Researcher: The target is a DUF86 domain-containing protein, with this sequence: MRDDKLYLSNILECIERIESYTDDGKEAFLQTKIIQDAVIRNFEIIGEATKRLSPEIKAAYPDIPWQQVAGFRDVLIHDYLKVNLNRVWGVIEQNLPQLKITVEAILQELREL

The starting antibody Fv, numbered sequentially along each chain, is: VH: QVQLQESGPGLVKPSETLSLTCTVSGFSTSSLLLHWVRQAPGKGLEWLGVILGEDDTYYNTPFTSRLTISVDTSKNQFSLKLSSVTAADTAVYYCARMKKIALDHWGQGTLVTVSS VL: EIVLTQSPDFQSVTPKEKVTITCRASQSVYKVLHWYQQKPDQSPKLLIKHSSKLQSGIPSRFSGSGSGTDFTLTINSLEAEDAATYYCQQTYDYELTFGQGTKLEIK

Predicted structure:
């Protein structure tokens, strides 16, 4: 609770960076090694910031699988710590939009207090 | 309103360390993809390296022993240090942002001359 | 290291003519090849990314094509303001490389 606004702002910033880095689509992402690394680094930051969110925030928004979000790096890496790029893209396409909406909603509530 | 501005000494003596900064305004430097590129007078563009965060760097192979790229997030500044310079290191040095898959925004460049 | 070889190195061109610049990669870079324009005493400017995506604010007379190892920048109906040096660049690999440049001058 002390720094939840800071951590949520960091998560939102990382989501927006990932969106920007991948705006050229899946083909460009799969073919550009530096972009792949940058995306994965931002998922690590999202995971770390999520670990530091208060239990009260996580309990108030139970539809977000916070433990999975906190472990994004581990979900994306397998086969001797190699990154599964198709799984990374799946997270960007299918999971990231819902996380963004929820983080924006929490940030709005915290500003109103 | 992203702006990149290179700065540093215009003259460096042989065998010394070339030291430049790139000051960033209009966005945060954390998790930024910032590249350094140089251009010797009358020559083409030469990529030097990239930083993807405080500890993740990739350097062009000829420079791996002499080049250090770093970031100071509290100052919104990136730094380049190139050690043991010779006249061959005389060039205009650019910092450039990679936002998507290309270098979409460049600083104006700063000329560094290596001379006694 | 992925070597990019441009052709020609230099060309003197009459306004309104079509200009073609090629870039050949030493190994496949798929479509992860970009084109920059650099006018004298200016920073490079991104024209085309990902082989063929024209950047916002770039005149439609510029176009790009190619994949794998062979890429082309085309200027359809050259204007005087297009006198510049043009570079291809790949960002497929960690070690980014530029072509040696193609200088266009107006006759």
């Amino acid at each position: 609770m002390r720094d939840d606004k800071l951590y949520l702002s960091n998560i939102l910033e990382c989501i927006e960076r990932i969106e920007s880095y991948t705006d050229d689509g899946k083909e460009a992402f799969l073919q550009t090694k530096i972009i792949q690394d940058a995306v994965i680094r931002n998922f690590e930051i999202i995971g770390e910031a999520t670990k530091r969110l208060s239990p009260e925030i996580k309990a108030a928004y139970p539809d977000i699988p916070w433990q999975q979000v906190a472990g994004f790096r581990d979900v994306l890496i397998h086969d001797y710590l190699k990154v599964n790029l198709n799984r990374v893209w799946g997270v960007i396409e299918q999971n990231l939009p819902q996380l963004k909406i929820t983080v924006e909603a929490i940030l709005q509530e915290l500003r109103e207090l | 309103q992203v702006q990149l501005q290179e700065s540093g000494p215009g003259l460096v003596k042989p065998s010394e360390t070339l030291s430049l900064t790139c000051t960033v305004s209009g966005f945060s430097t954390s998790s930024l993809l910032l590249h350094w590129v140089r251009q010797a007078p009358g020559k083409g563009l030469e990529w030097l390296g990239v930083i993807l965060g405080e500890d993740d760097t990739y350097y062009n192979t000829p420079f791996t022993s002499r080049l250090t790229i770093s970031v100071d997030t509290s100052k919104n500044q990136f730094s380049l240090k190139l050690s043991s310079v010779t006249a061959a290191d005389t060039a205009v040095y650019y910092c450039a942002r990679m936002k998507k898959i290309a270098l979409d925004h460049w600083g104006q460049g700063t000329l560094v001359t290596v001379s006694s | 290291e992925i070597v990019l070889t441009q052709s020609p190195d230099f060309q003197s061109v009459t306004p309104k003519e079509k200009v073609t610049i090629t870039c050949r990669a030493s190994q496949s870079v798929y479509k992860v090849l970009h084109w920059y324009q650099q006018k004298p005493d200016q920073s490079p400017k991104l024209l085309i990314k990902h082989s063929s995506k024209l950047q916002s604010g770039i005149p439609s007379r510029f176009s790009g094509s190619g994949s794998g190892t062979d890429f082309t920048l085309t200027i359809n109906s050259l204007e005087a303001e297009d006198a510049a040096t043009y570079y291809c660049q790949q960002t497929y690999d960690y070690e980014l490389t530029f072509g040696q440049g193609t200088k266009l001058e107006i006759k």

Modeller: Every structure and every effect on binding described here is computed, not measured.

Researcher: What does glutamate in place of heavy-chain Asp55 do?

Modeller: It is predicted to be tolerated, without a gain. Aspartate has no stable contact, and the longer glutamate only grazes target Arg41. The starting design remains the template, the best so far and the base for each swap.

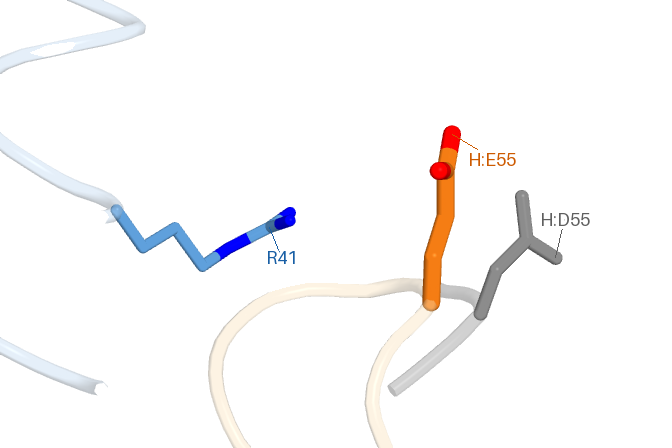
Glutamate in place of heavy-chain Asp55 near target Arg41, with the old side chain gray, the new one orange and the target blue. The close-ups each come from a single predicted structure, whose polar contacts are dashed; only those that persist from model to model count as bonds in the text.

Researcher: And leucine in place of heavy-chain Met98, with tryptophan in place of heavy-chain Lys100?

Modeller: The pair is predicted to be severely damaging, so the template stays. Met98 rests against target Ile34 and Ile35, while Lys100 lies along target Asp23 and Asp24, forming a salt bridge with Asp23. The variant cannot be placed reliably, so its contacts are unknown, and neither swap can be blamed alone.

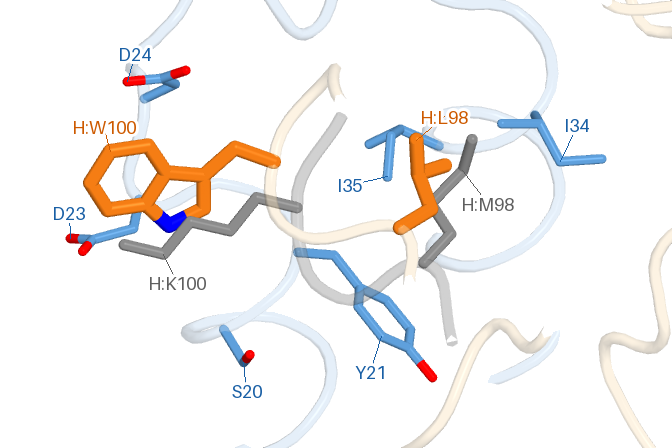
Leucine and tryptophan in place of heavy-chain Met98 and Lys100, with target Ser20, Tyr21, Asp23, Asp24, Ile34 and Ile35.

Researcher: What about methionine in place of heavy-chain Ser28?

Modeller: Predicted binding hardly moves, and serine stays. It only brushes target Glu13 and Arg17, and methionine finds no lasting partner, so little seems to depend on this side chain.

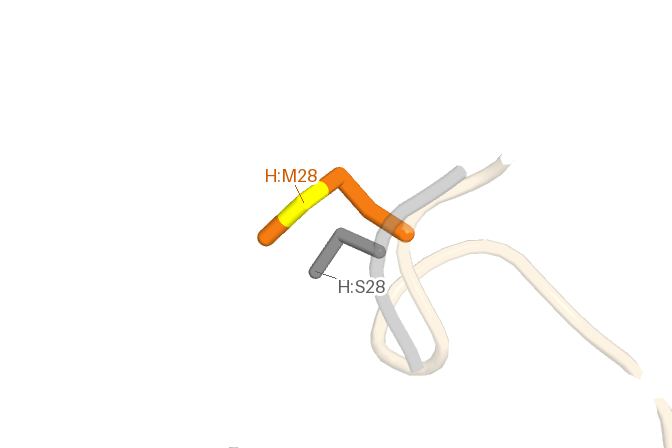
Methionine in place of heavy-chain Ser28, with the old binder overlaid on the new pose and no target residue close enough to draw.

Researcher: Aspartate in place of heavy-chain Gly53?

Modeller: That is predicted to be neutral and is not kept. Glycine's faint contact with target Arg41 becomes a salt bridge. The charges suit each other, and the contacts don't explain why no benefit follows.

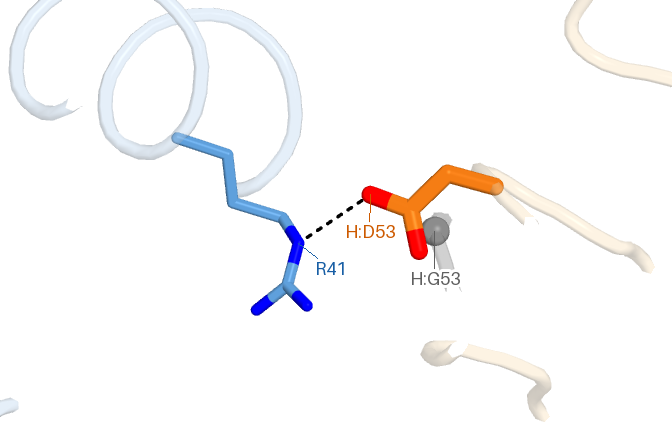
Aspartate in place of heavy-chain Gly53, with target Arg41.

Researcher: How does leucine in place of light-chain Tyr30 fare?

Modeller: It gives a comparable predicted binder, leaving the template unchanged. Both residues lean on target Gln31, which suggests that this contact needs neither the ring nor the hydroxyl.

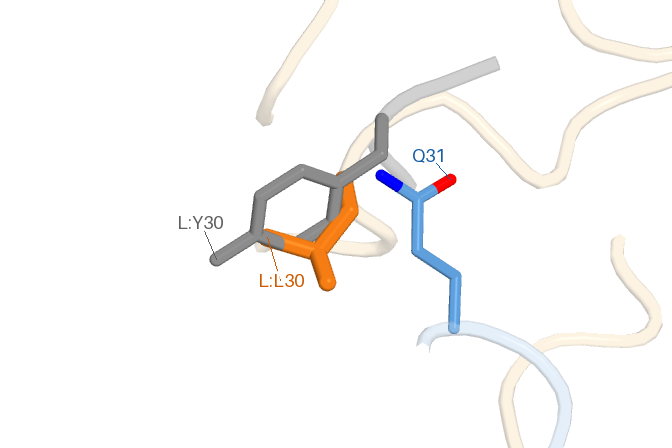
Leucine in place of light-chain Tyr30, with target Gln31.

Researcher: And glutamine in place of that Tyr30, with leucine in place of heavy-chain Ile101?

Modeller: Together they are predicted to diminish binding sharply, and both are dropped. In the template, Ile101 sits against target Ala28 and Thr32, and Tyr30 against target Gln31. The variant's position is uncertain. Altered branching at 101 or a more polar residue at 30 could spoil the fit, but this round cannot separate them.

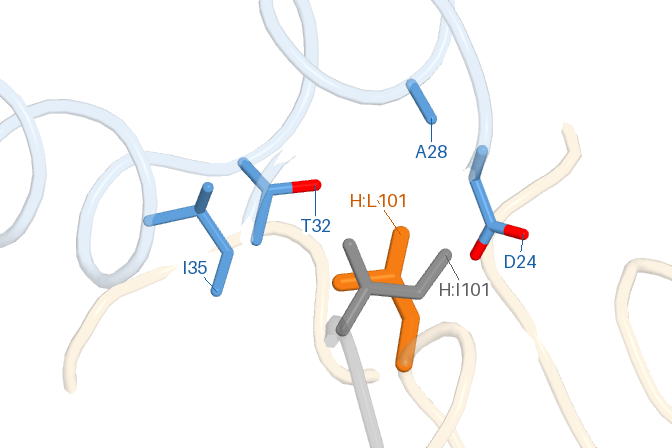
Leucine in place of heavy-chain Ile101, with target Asp24, Ala28, Thr32 and Ile35.

Researcher: What of arginine in place of heavy-chain Ser28, plus isoleucine in place of heavy-chain Leu32?

Modeller: The pair is predicted to be tolerated, but is not adopted. Arginine gives up serine's marginal contacts with target Glu13 and Arg17 and forms no stable replacement. Isoleucine, like leucine, just skims target Tyr21.

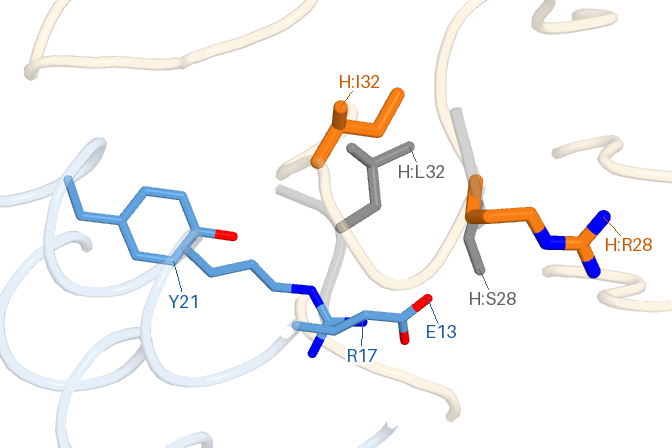
Arginine and isoleucine in place of heavy-chain Ser28 and Leu32, with target Glu13, Arg17 and Tyr21.

Researcher: Tyrosine in place of light-chain Val32?

Modeller: This is a far poorer predicted binder, so valine stays. Valine nestles against target Gln31, whereas the variant has no trustworthy placement. A plausible reading is that the space cannot hold a large ring.

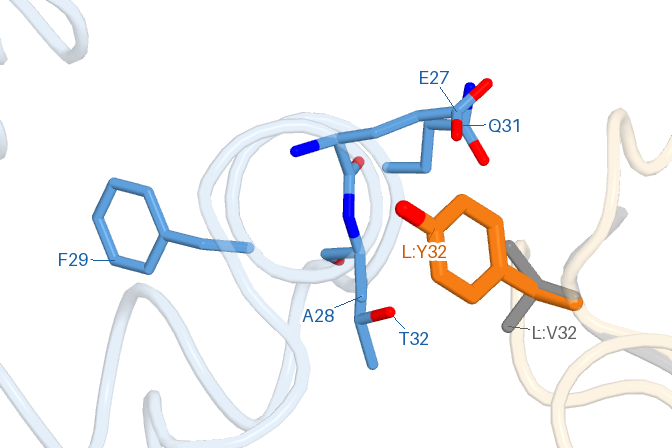
Tyrosine in place of light-chain Val32, overlaid on the earlier pose, with target Glu27, Ala28, Phe29, Gln31 and Thr32.

Researcher: What about glycine in place of heavy-chain Lys100, with isoleucine in place of light-chain Tyr94?

Modeller: The pair is predicted to boost binding and enters the template. Lysine's contacts with target Asp23 and Asp24 give way to a hydrogen bond between the backbones of Gly100 and target Ser20. Neighbouring heavy-chain Ile101 now meets target Asp24 and makes a backbone hydrogen bond to it. Ile94 keeps tyrosine's packing against target Lys33 and Ile34, but loses the packing and hydrogen bond with target Asp37.

Elsewhere, heavy-chain Ser30 loses a hydrogen bond to target Arg17, and heavy-chain Leu33 leaves target Ala38. Glycine's flexibility may let its loop settle closer, though neither swap can be credited alone.

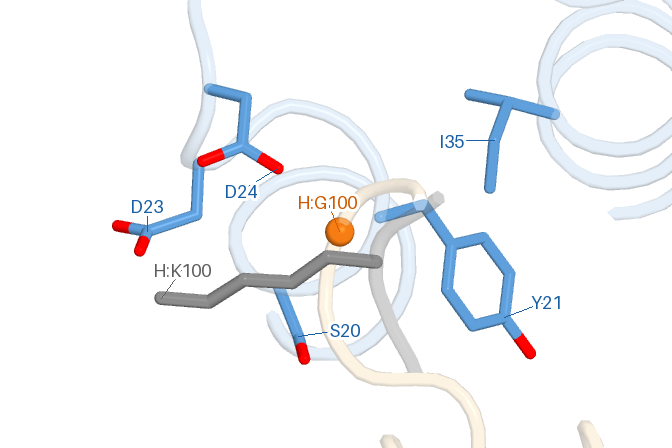
Glycine in place of heavy-chain Lys100, with target Ser20, Tyr21, Asp23, Asp24 and Ile35.

Researcher: And leucine in place of heavy-chain Ser30, with threonine in place of light-chain Lys31?

Modeller: Predicted binding stays level, and neither is kept. Slight contacts become hydrogen bonds, from Leu30's backbone to target Arg17 and from Thr31 to target Gln31. Heavy-chain Leu52 gains packing against target Ala38, but light-chain Lys53 loses its salt bridge with target Asp24. These changes may offset one another.

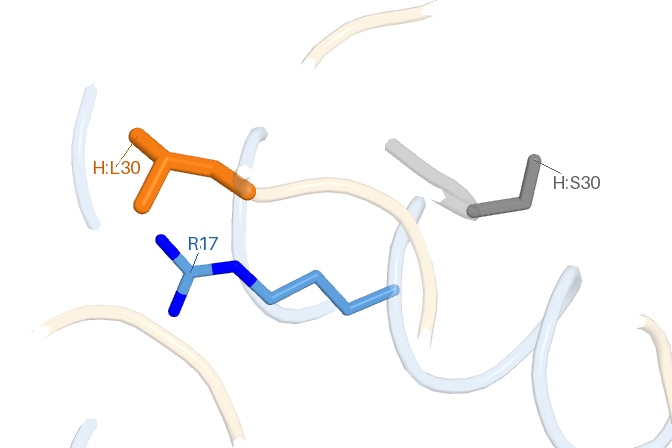
Leucine in place of heavy-chain Ser30 near target Arg17, with the old binder overlaid on the new pose.

Researcher: What does aspartate in place of heavy-chain Gly53 do on this template?

Modeller: Again it is predicted to be merely tolerated, so glycine remains. Glycine has no stable contact here, while Asp53 forms a salt bridge with target Arg41. Heavy-chain Asp55 does so too, and heavy-chain Leu52 meets target Ala38. Heavy-chain Asp56 already pairs with that arginine, so further negative charge may be redundant.

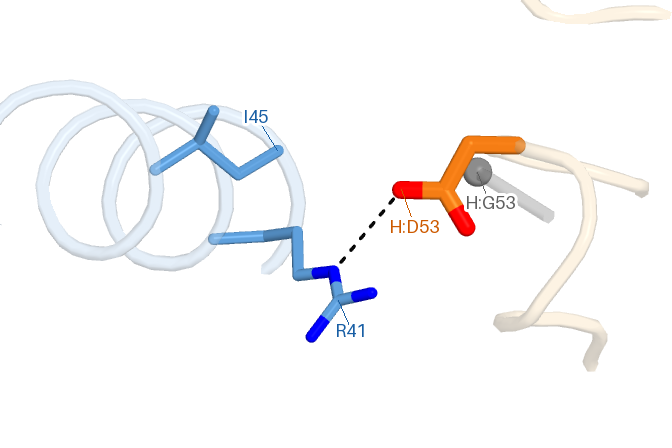
Aspartate in place of heavy-chain Gly53, with target Arg41 and Ile45.

Researcher: Valine in place of light-chain Thr91?

Modeller: It is predicted to be advantageous and joins the template. Threonine grazes target Thr32, while valine lightly reaches target Lys33 and Ile34 as well. Exchanging a hydroxyl for a methyl may suit the nonpolar surface of Ile34, though such faint contacts explain little. The salt bridge from light-chain Lys53 to target Asp24 is lost.

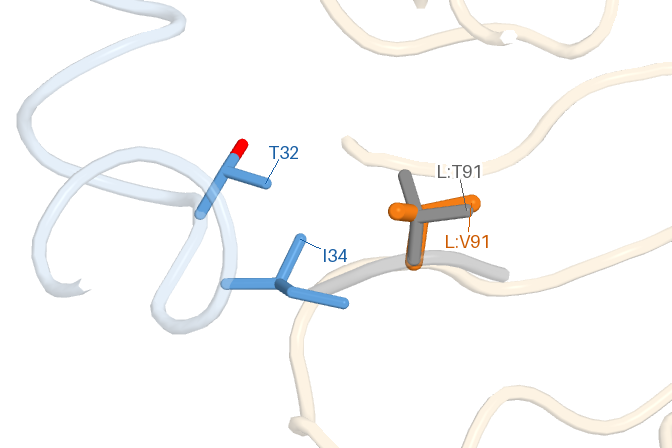
Valine in place of light-chain Thr91, with target Thr32 and Ile34.

Researcher: How about leucine in place of heavy-chain Asp56, with proline in place of light-chain Asp93?

Modeller: Predicted binding falls steeply, so both aspartates stay. Their salt bridges, to target Arg41 and Lys33 respectively, disappear. Leucine instead lies against target Asp37 and Arg41, and proline's backbone hydrogen-bonds to that of Lys33.

Other contacts shift too. Heavy-chain Ser31 engages target Arg17 and Tyr21, and heavy-chain Leu52 gains a backbone hydrogen bond to Arg41. Heavy-chain Ser30 loses its backbone bond to Arg17, and heavy-chain Ile101 its packing against target Asp24 and Ala28. Lost charge pairing is a likely cause, but each swap's share is unknown.

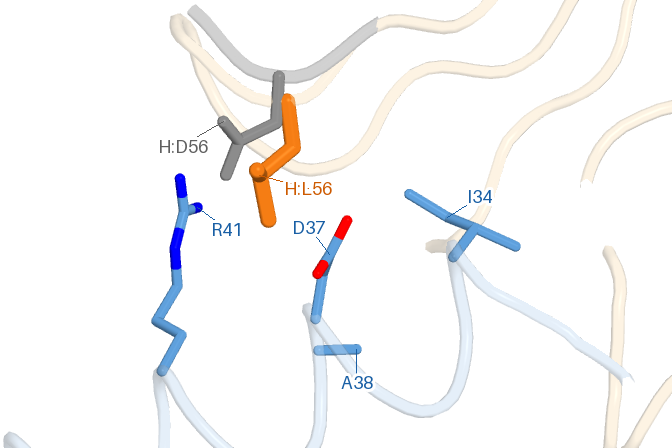
Leucine in place of heavy-chain Asp56 near target Ile34, Asp37, Ala38 and Arg41, with the old binder overlaid on the new pose.

Researcher: Glycine in place of heavy-chain Leu32?

Modeller: Predicted binding is about the same, and leucine stays. Either residue only skims target Tyr21, so the side chain appears to contribute little.

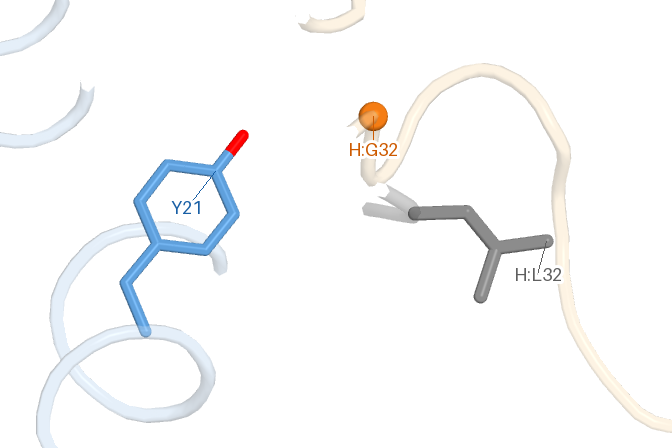
Glycine in place of heavy-chain Leu32, with target Tyr21.

Researcher: And arginine in place of light-chain Lys53?

Modeller: The swap is predicted to be neutral and is not adopted. Lysine has no lasting contact in this template, while arginine makes a salt bridge with target Asp24 and a hydrogen bond to its backbone. That pairing seems optional.

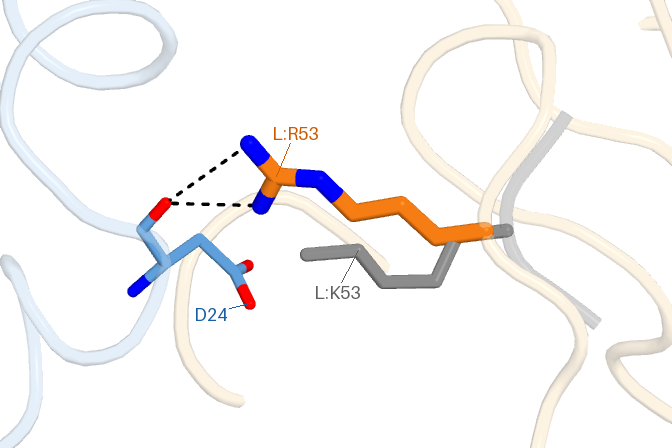
Arginine in place of light-chain Lys53, with target Asp24.

Researcher: Which design is best overall?

Modeller: The template carrying heavy-chain Gly100 with light-chain Val91 and Ile94. It is a far better predicted binder than the start, with a moderately confident interface. Its sequence is: VH: QVQLQESGPGLVKPSETLSLTCTVSGFSTSSLLLHWVRQAPGKGLEWLGVILGEDDTYYNTPFTSRLTISVDTSKNQFSLKLSSVTAADTAVYYCARMKGIALDHWGQGTLVTVSS VL: EIVLTQSPDFQSVTPKEKVTITCRASQSVYKVLHWYQQKPDQSPKLLIKHSSKLQSGIPSRFSGSGSGTDFTLTINSLEAEDAATYYCQQVYDIELTFGQGTKLEIK

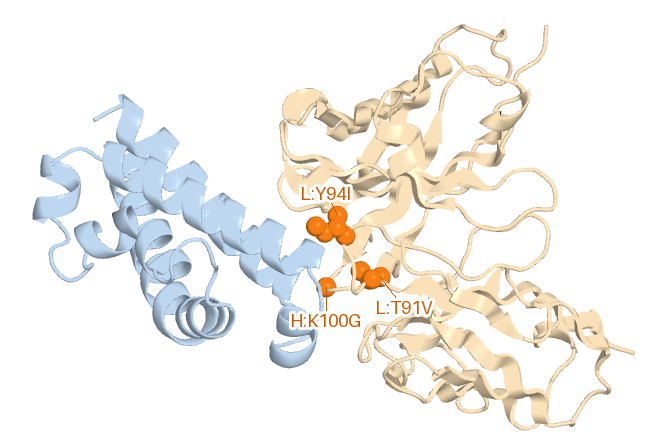
The final complex, with the target pale blue, the binder pale orange and side chains that differ from the start as orange spheres.

Researcher: What does this target want from a binder?

Modeller: The predictions favor nonpolar packing flanked by matched charges. Heavy-chain Val50, Tyr58 and Met98 cover target Ile34, with nonpolar valine preferred over threonine nearby at light-chain 91. Heavy-chain Leu33 meets target Tyr21, and heavy-chain Ile101 meets target Asp24, Ala28 and Thr32. Target Gln31 accepts tyrosine or leucine at light-chain 30, alongside compact light-chain Val32.

Acidic heavy-chain Asp56 and light-chain Asp93 complement target Arg41 and Lys33, while light-chain Lys49 pairs with target Asp24. Glycine at heavy-chain 100, bonding to the target's backbone, is favored together with light-chain Ile94.

The predictions argue against a bulky ring at light-chain 32 and against removing both those aspartates. They also disfavor heavy-chain Leu98 with Trp100, and heavy-chain Leu101 with light-chain Gln30. Extra salt bridges to target Arg41 or Asp24, and swaps at heavy-chain 28 or 32, bring no predicted gain.